Redesigning a minibinder against a Flavobacteriaceae DUF7832 protein

The target was a DUF7832 domain-containing protein from Flavobacteriaceae, possibly a single domain of it.

Target sequence: MFGKLFNKKKKELKEVDESFVFDKAKYHFDSINEAELDEEQAYVHTGLFFAWVIKNDLYSEFLLEESNDEIEKTKSEQISPSELYMNWDGVLIGELLNKIGFNFAMDYFEFDNGEYVNDYEETLSSEDDPDIFRVRNNWENYHKIAKIIDNRFEKWNKNWC

The starting binder, 66 residues long: QPELTLKSVRRFVRIATDEEDTEEALRRIRELAASGDPEDIEAAREFLAELVKKFPDKADLAEVLQ

Predicted starting complex, target first:
């Protein structure tokens, strides 16, 4: 399928900006406290995305060296999907991602430009309450959103190079 | 919050990016050193050195464990 290989203009992957902040759980505590919700909710939406990164091997060599056991437990679903993210204090920065993971997160996850939060709300949140802070941290919810992310990543991955 | 360990303190120092994180990293480093365990004290000194390199504008950080 040579036509598909050359249908799109090449999109160059940017080098990882290791200090780039995608999210911090602490940014959400005021909203969660105002709504009187469990503080775990500050971690869940980004934690589910991070679990998807782990299952797709889009994390950095640094994360692998620091968290190898937790990575294996996440892949085998022996810990909750957001637990590794919580063990990193609910901070997602570029240093935790490899080059493909970083560029995908910049295009899809990043709040100002990406569709992840919209997909998350549509898939997992109530229509009557559009906030993202009422989603259980479990593998059923992970697999619901992961199907959406898989489709987004497949399209994204074909559109670059 | 993760349990206070060598590993959890190392992770937090690495991901710290703003002034509030820097203050929290210092708090954790001091608590690690307060255990009295020689391995923990040496690790705390190494993490403080890393934090100082990462945030050179915070010149008084080097005095935290003195």
């Amino acid at each position: 399928m040579f036509g598909k290989l050359f249908n799109k203009k090449k999109k160059e992957l940017k080098e990882v900006d290791e200090s780039f902040v995608f999210d911090k759980a602490k940014y959400h505590f005021d909203s969660i406290n105002e709504a009187e919700l469990d503080e775990e909710q500050a971690y869940v939406h980004t934690g589910l995305f991070f679990a998807w990164v782990i299952k797709n091997d889009l994390y950095s060599e640094f994360l692998l060296e620091e968290s190898n056991d937790e990575i294996e437990k996440t892949k085998s679903e022996q810990i909750s999907p957001s637990e590794l993210y919580m063990n990193w204090d609910g901070v997602l920065i570029g240093e935790l991602l490899n080059k493909i993971g970083f560029n995908f997160a910049m295009d899809y996850f990043e709040f100002d430009n990406g569709e992840y939060v919209n997909d998350y709300e549509e898939t997992l949140s109530s229509e009557d309450d559009p906030d993202i802070f009422r989603v259980r941290n479990n593998w059923e919810n992970y697999h619901k959103i992961a199907k959406i992310i898989d489709n987004r990543f497949e399209k994204w991955n074909k559109n670059w190079c | 919050q993760p349990e206070l360990t060598l590993k959890s303190v190392r992770r937090f120092v690495r991901i710290a990016t703003d002034e509030e994180d820097t203050e929290e990293a210092l708090r954790r480093i001091r608590e690690l050193a307060a255990s009295g365990d020689p391995e923990d004290i040496e690790a705390a000194r190494e993490f403080l050195a890393e934090l100082v390199k990462k945030f050179p504008d915070k010149a008084d950080l080097a005095e935290v464990l003195q």

The target's site combined a hydrophobic patch (F62, W88, V91, I93), several acids (E66, E70, D89, E95) and a basic edge (K24, K26). Binder helix 1 lay across the patch and the acids, while the following loop and the start of helix 2 met the lysines. All structures and outcomes here were predicted, and none was measured. Each design was made from, and compared with, the best one so far, called the template.

1. R11Y/R14H/E20A in the binder was predicted to weaken binding greatly. In the template, R11 hydrogen-bonded to the target's E66 backbone and S67, formed a salt bridge with E70 and lay against W88. Binder R14 paired with target E95, and binder E20 with target K26. The edits removed the charges behind these pairings, and the variant could not be placed reliably.

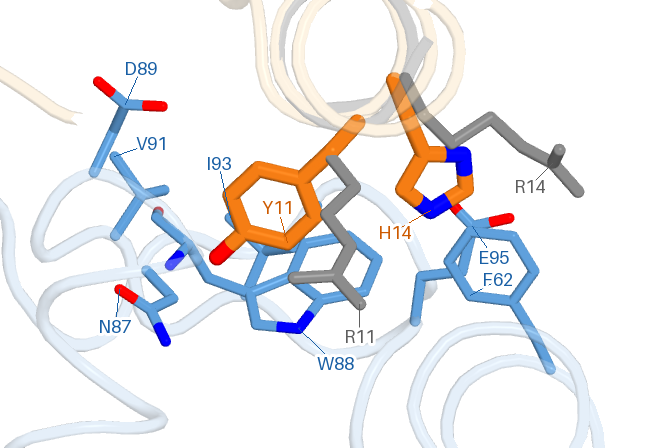
R11Y and R14H, laid onto the template's pose near target F62, W88 and E95, with old side chains gray, new ones orange and target residues blue. These views use one predicted model apiece and draw its polar contacts as dashes; the text follows the consensus of the predictions, so the two can differ.

2. The modelled complex with I15R/K54N/K58F bound far less tightly than the template and had no dependable pose. Binder I15, in helix 1, had nestled against target W88, V91 and I93, whereas the binder's K54 and K58 made no lasting contact. Putting a charge on that hydrophobic surface was the likeliest cause, though it was not tested alone.

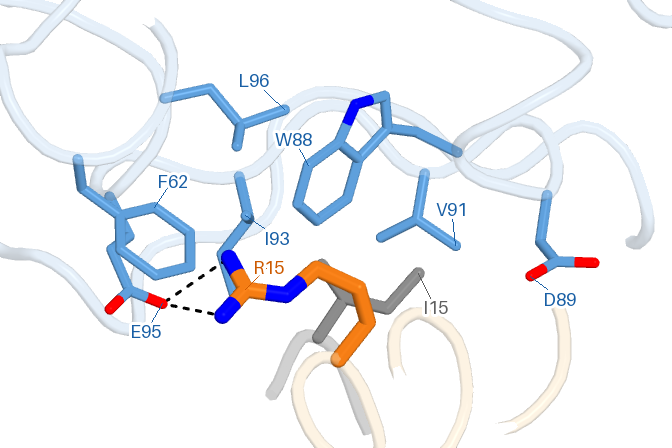
I15R beside target W88, V91 and I93.

3. For R11N/D18E/R28D, the predicted binding outlook was strongly negative, and the binding mode was unresolved. Asparagine lacked the reach and charge of binder R11. In helix 2, R28D put an acid where arginine had paired with target D89, inviting repulsion. D18E kept the loop's charge toward target K24 and K26 but lengthened the side chain.

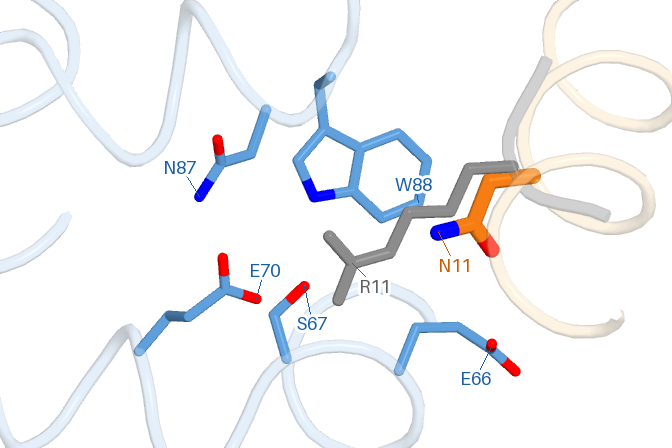
R11N near target E66, S67, E70 and W88.

4. The F12T/R14K/D18N variant was judged a much worse binder in the prediction, with no convincing placement. Threonine offered less surface than the helix 1 phenylalanine that had leaned on target D89, and it suits helices poorly. Lysine kept the charge facing target E95, but asparagine gave up the one facing K24 and K26.

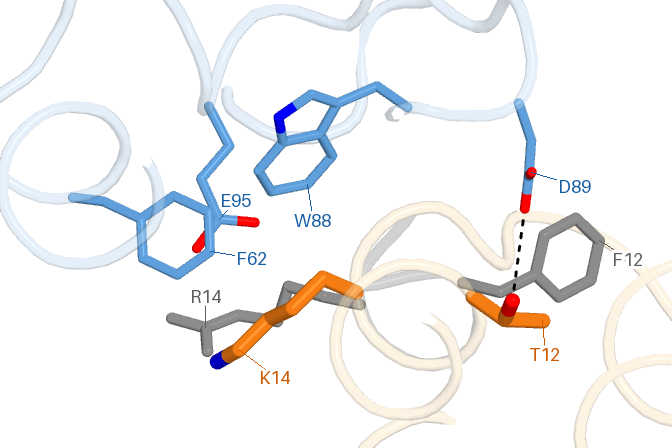
R14K and F12T with target F62, W88, D89 and E95.

5. R11L/D18Y/D21M was expected to weaken binding severely. Binder D18 and D21 had each formed salt bridges with target K24 and K26, and R11 with target E70. Neutral replacements stripped charge pairing from both ends of the site, which probably explained why no reliable complex emerged.

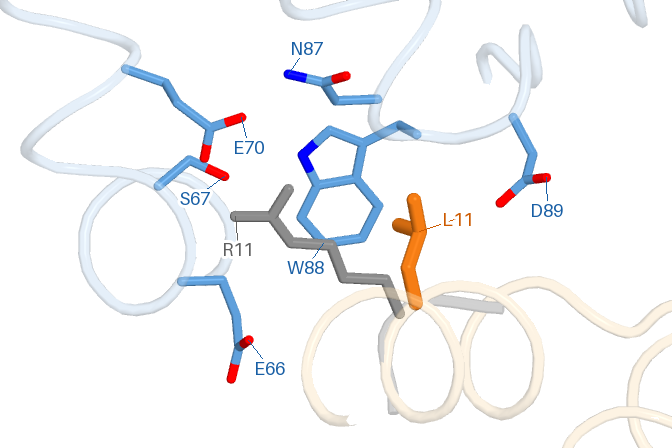
R11L, laid onto the template's pose, near target E66, S67, E70 and W88.

6. With R11L/E20D/R28K, the computed complex was far weaker than the template's, and its geometry was uncertain. The helix 2 edits preserved charge but shortened the side chains facing target K26 and D89. Leucine might have covered target W88, but it could not supply arginine's hydrogen bonds or salt bridge.

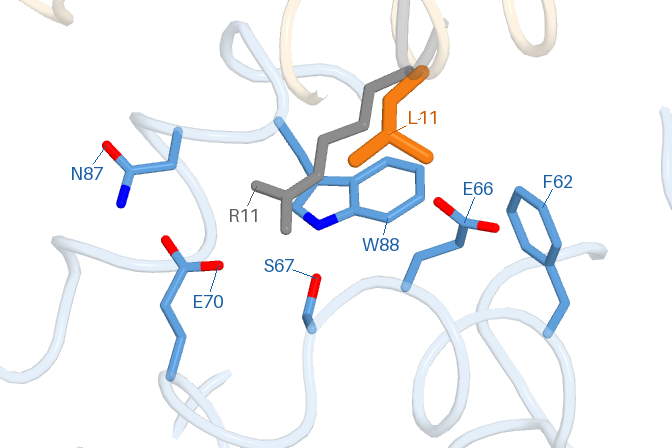
R11L among target E66, S67, E70 and W88.

7. The predicted outlook for P2T/R14K/E20D was negative. Proline in the binder's N-terminal loop had rested on target N87 and D89, and threonine made no lasting contact. Binder K14 still lay against target F62 but lost E95, and the shorter D20 only grazed target K26. Keeping a charge evidently did not guarantee keeping its salt bridge.

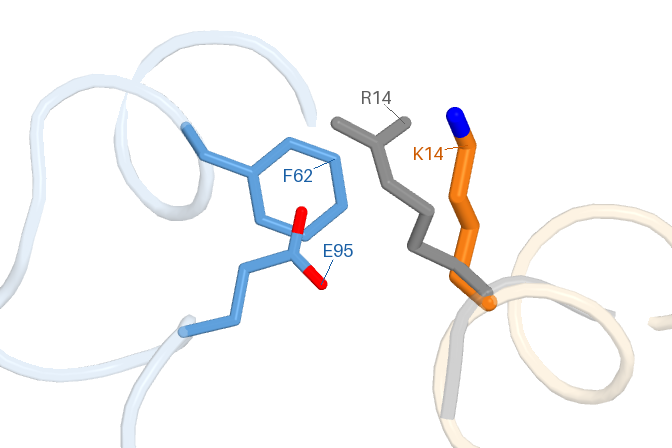
R14K with target F62 and E95.

8. R11K/D18A/D21L was rated far worse for predicted binding and gave no trustworthy pose. Lysine retained the charge of binder R11, though not the guanidinium group that can donate hydrogen bonds in several directions. Alanine and leucine also removed acids that had held target K24 and K26, so the lysine could not be blamed alone.

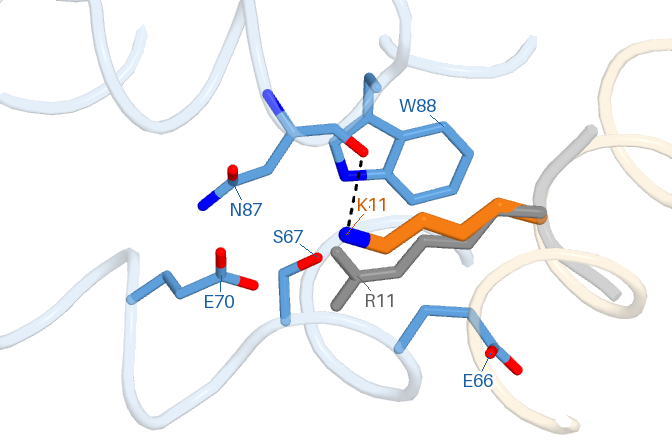
R11K near target E66, S67, E70 and W88.

9. I15V/L26A/A62R was predicted to strengthen binding, and this design became the template. Valine, still branched and hydrophobic, kept isoleucine's contacts with target W88, V91 and I93. Binder positions 26 (helix 2) and 62 (helix 4) had no persistent target contact before or after. The contacts did not explain the gain or single out an edit.

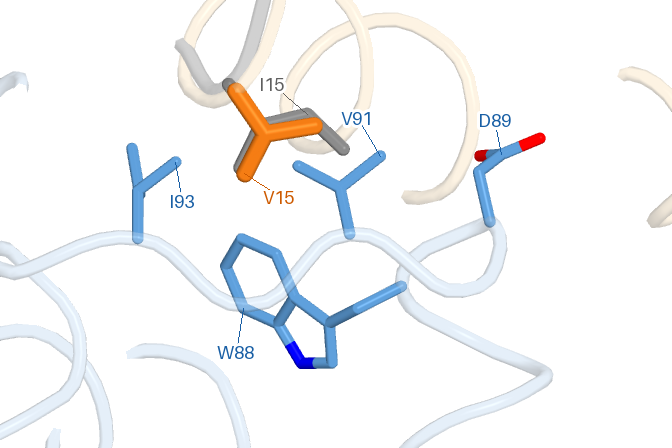
I15V against target W88, D89, V91 and I93.

10. The modelled F12M/E20D/D21E complex bound less tightly than the new template. Methionine still leaned on target D89, and binder E21 kept the salt bridges to target K24 and K26 while adding packing against them. Binder D20 again only brushed K26, which suggested that this position needed glutamate's length, although the other edits may have contributed.

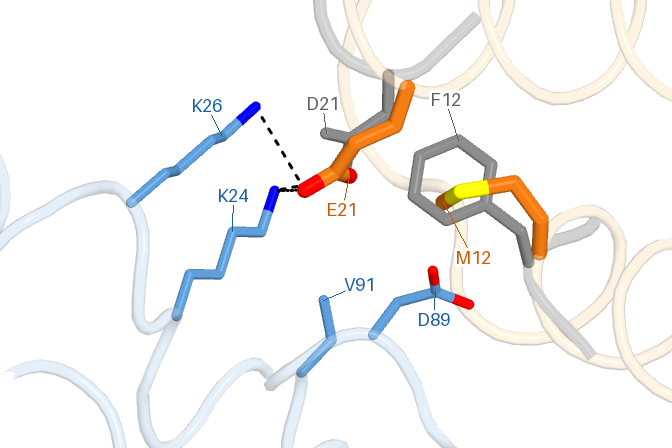
D21E and F12M with target K24, K26, D89 and V91.

11. For V15D/D18K/R28A, the computed outlook was very poor, and the binder found no reliable position. Aspartate put a charge where valine had met target W88, V91 and I93. Lysine at binder position 18 would have faced the like charges of target K24 and K26, and alanine could not pair with target D89. Any of these could have been costly.

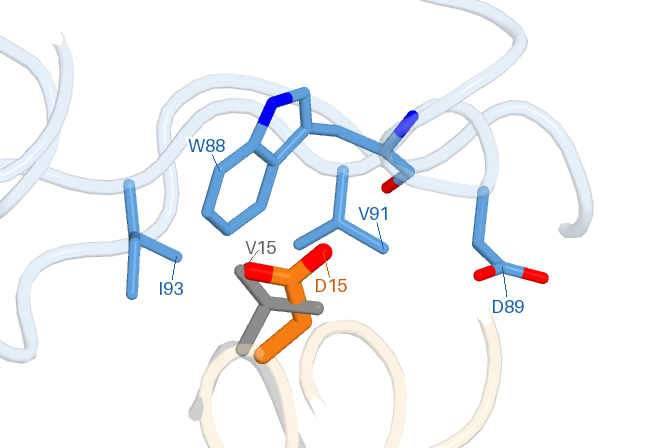
V15D, laid onto the template's pose, by target W88, D89, V91 and I93.

12. K7R/F12Y/R28K was judged much worse in predicted binding. In helix 1, binder K7 had scarcely reached target E66, whereas arginine hydrogen-bonded to its backbone and formed salt bridges with D69 and E70. Binder R14 also gained packing on target E95, and Y12 stayed against target D89. However, binder K28 and P2 both lost D89. That loosening may have outweighed the new bonds.

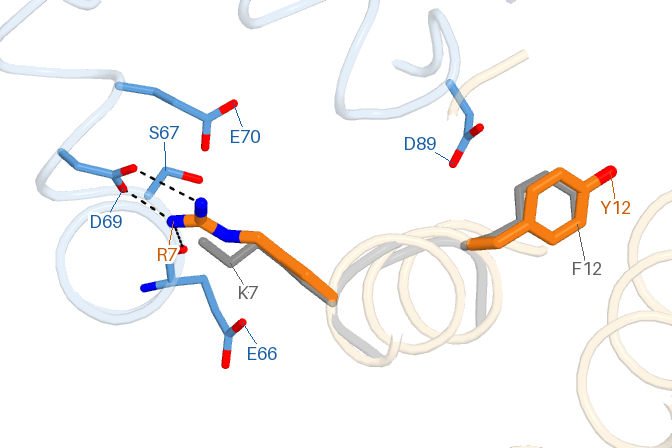
K7R and F12Y with target E66, D69, E70 and D89.

13. R11E/F12L/R14Y was expected to weaken binding sharply, and no clear pose was found. Glutamate reversed the charge beside target E66 and E70, tyrosine removed the partner of target E95, and leucine shrank the side chain over D89. Helix 1 had probably lost its electrostatic match to this acidic surface.

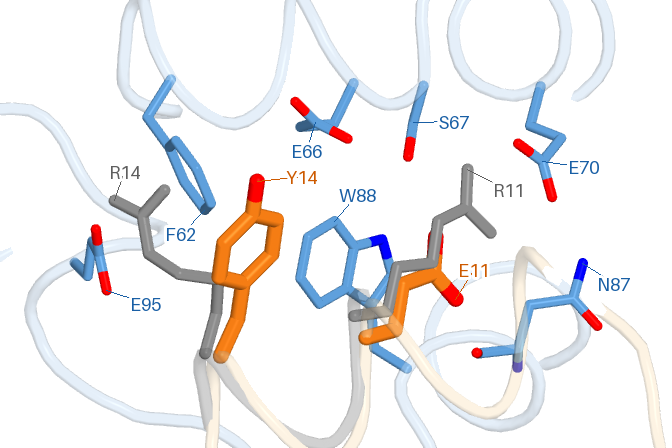
R11E and R14Y near target F62, E66, E70, W88 and E95.

14. The V15K/D21E/D60G complex was predicted to bind far less tightly than the template. Binder K15 still touched target W88 and V91 but left I93 and formed a salt bridge with D89. Meanwhile binder P2, F12 and R28 all lost D89, as though the lysine had displaced them. Binder E21 kept its pairing with target K24 and K26. The glycine in helix 4 made no lasting contact, like the aspartate before it, but may have destabilized the helix.

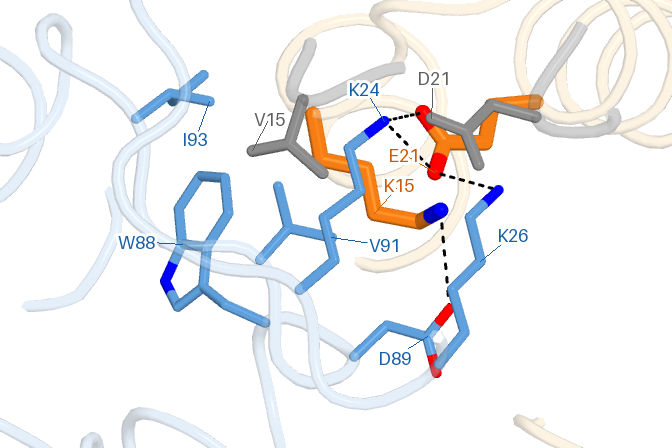
V15K and D21E with target K24, K26, W88, D89, V91 and I93.

15. The predicted outlook for L6I/A43G/F47G was positive, and these edits were carried forward. Binder position 6 (helix 1) and positions 43 and 47 (helix 3) had no sustained target contact in either form. The only interface change was that binder R14 added packing on target E95, too little to explain the result. An adjustment within the binder's fold was possible, but glycines usually destabilize helices, so this was no general recipe.

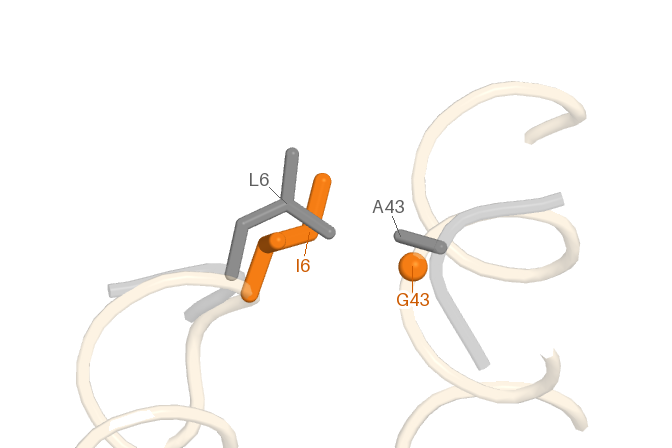
L6I and A43G, with no target residue close enough to be drawn.

16. R11M/F12M/R14Y was judged far worse in computed binding. Binder M11 kept only target W88, losing E66, S67 and E70. Binder Y14 lay against target F62 and W88 but gave up E95, while M12 stayed on D89. Elsewhere, binder K7 picked up target E70 and binder E20 packed against K26, but P2 lost target N87 and V15 lost I93. Hydrophobic contact apparently could not replace the arginines' polar bonds.

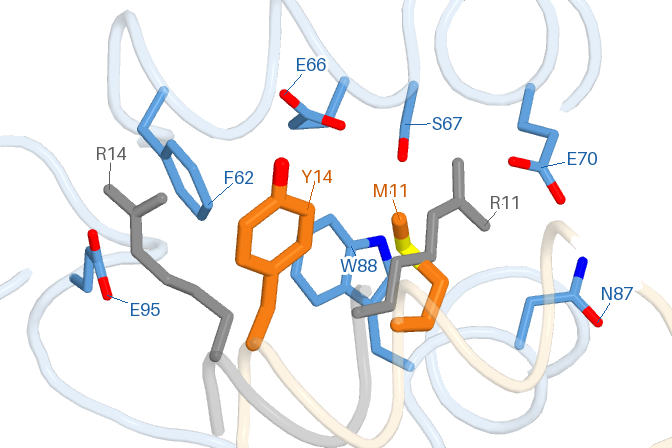
R14Y and R11M with target F62, E66, S67, E70, W88 and E95.

The best overall was design 15, which carried L6I/I15V/L26A/A43G/F47G/A62R. It was predicted to bind far better than the start, through a confidently modelled interface with the same pattern of contacts.

Final sequence: QPELTIKSVRRFVRVATDEEDTEEAARRIRELAASGDPEDIEGAREGLAELVKKFPDKADLREVLQ

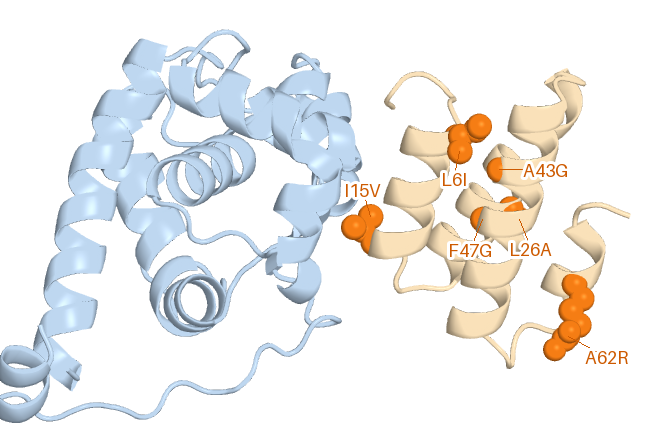
The whole final complex, with the target pale blue, the binder pale orange and side chains that differ from the start as orange spheres.

The predictions favored a compact hydrophobic side chain, valine or isoleucine, at binder position 15 against target W88, V91 and I93, flanked by arginines. Binder R11 served target E66, S67, E70 and W88, and binder R14 served F62 and E95. Target D89 was best met by binder R28, with P2 and F12 packed alongside. Target K24 and K26 called for acids: aspartate at binder position 18, glutamate at 20, and aspartate at 21, where glutamate also kept the salt bridges. Binder R10, on target E66, and T17, on target V21 and K24, were never varied.

Since edits always came in groups, these preferences remained inferences. The predictions argued against any charge at position 15, against neutralizing or reversing the paired charges, and against shortening R14, E20 or R28 even with the charge retained. The designs they favored preserved this network and made most of their edits away from the interface.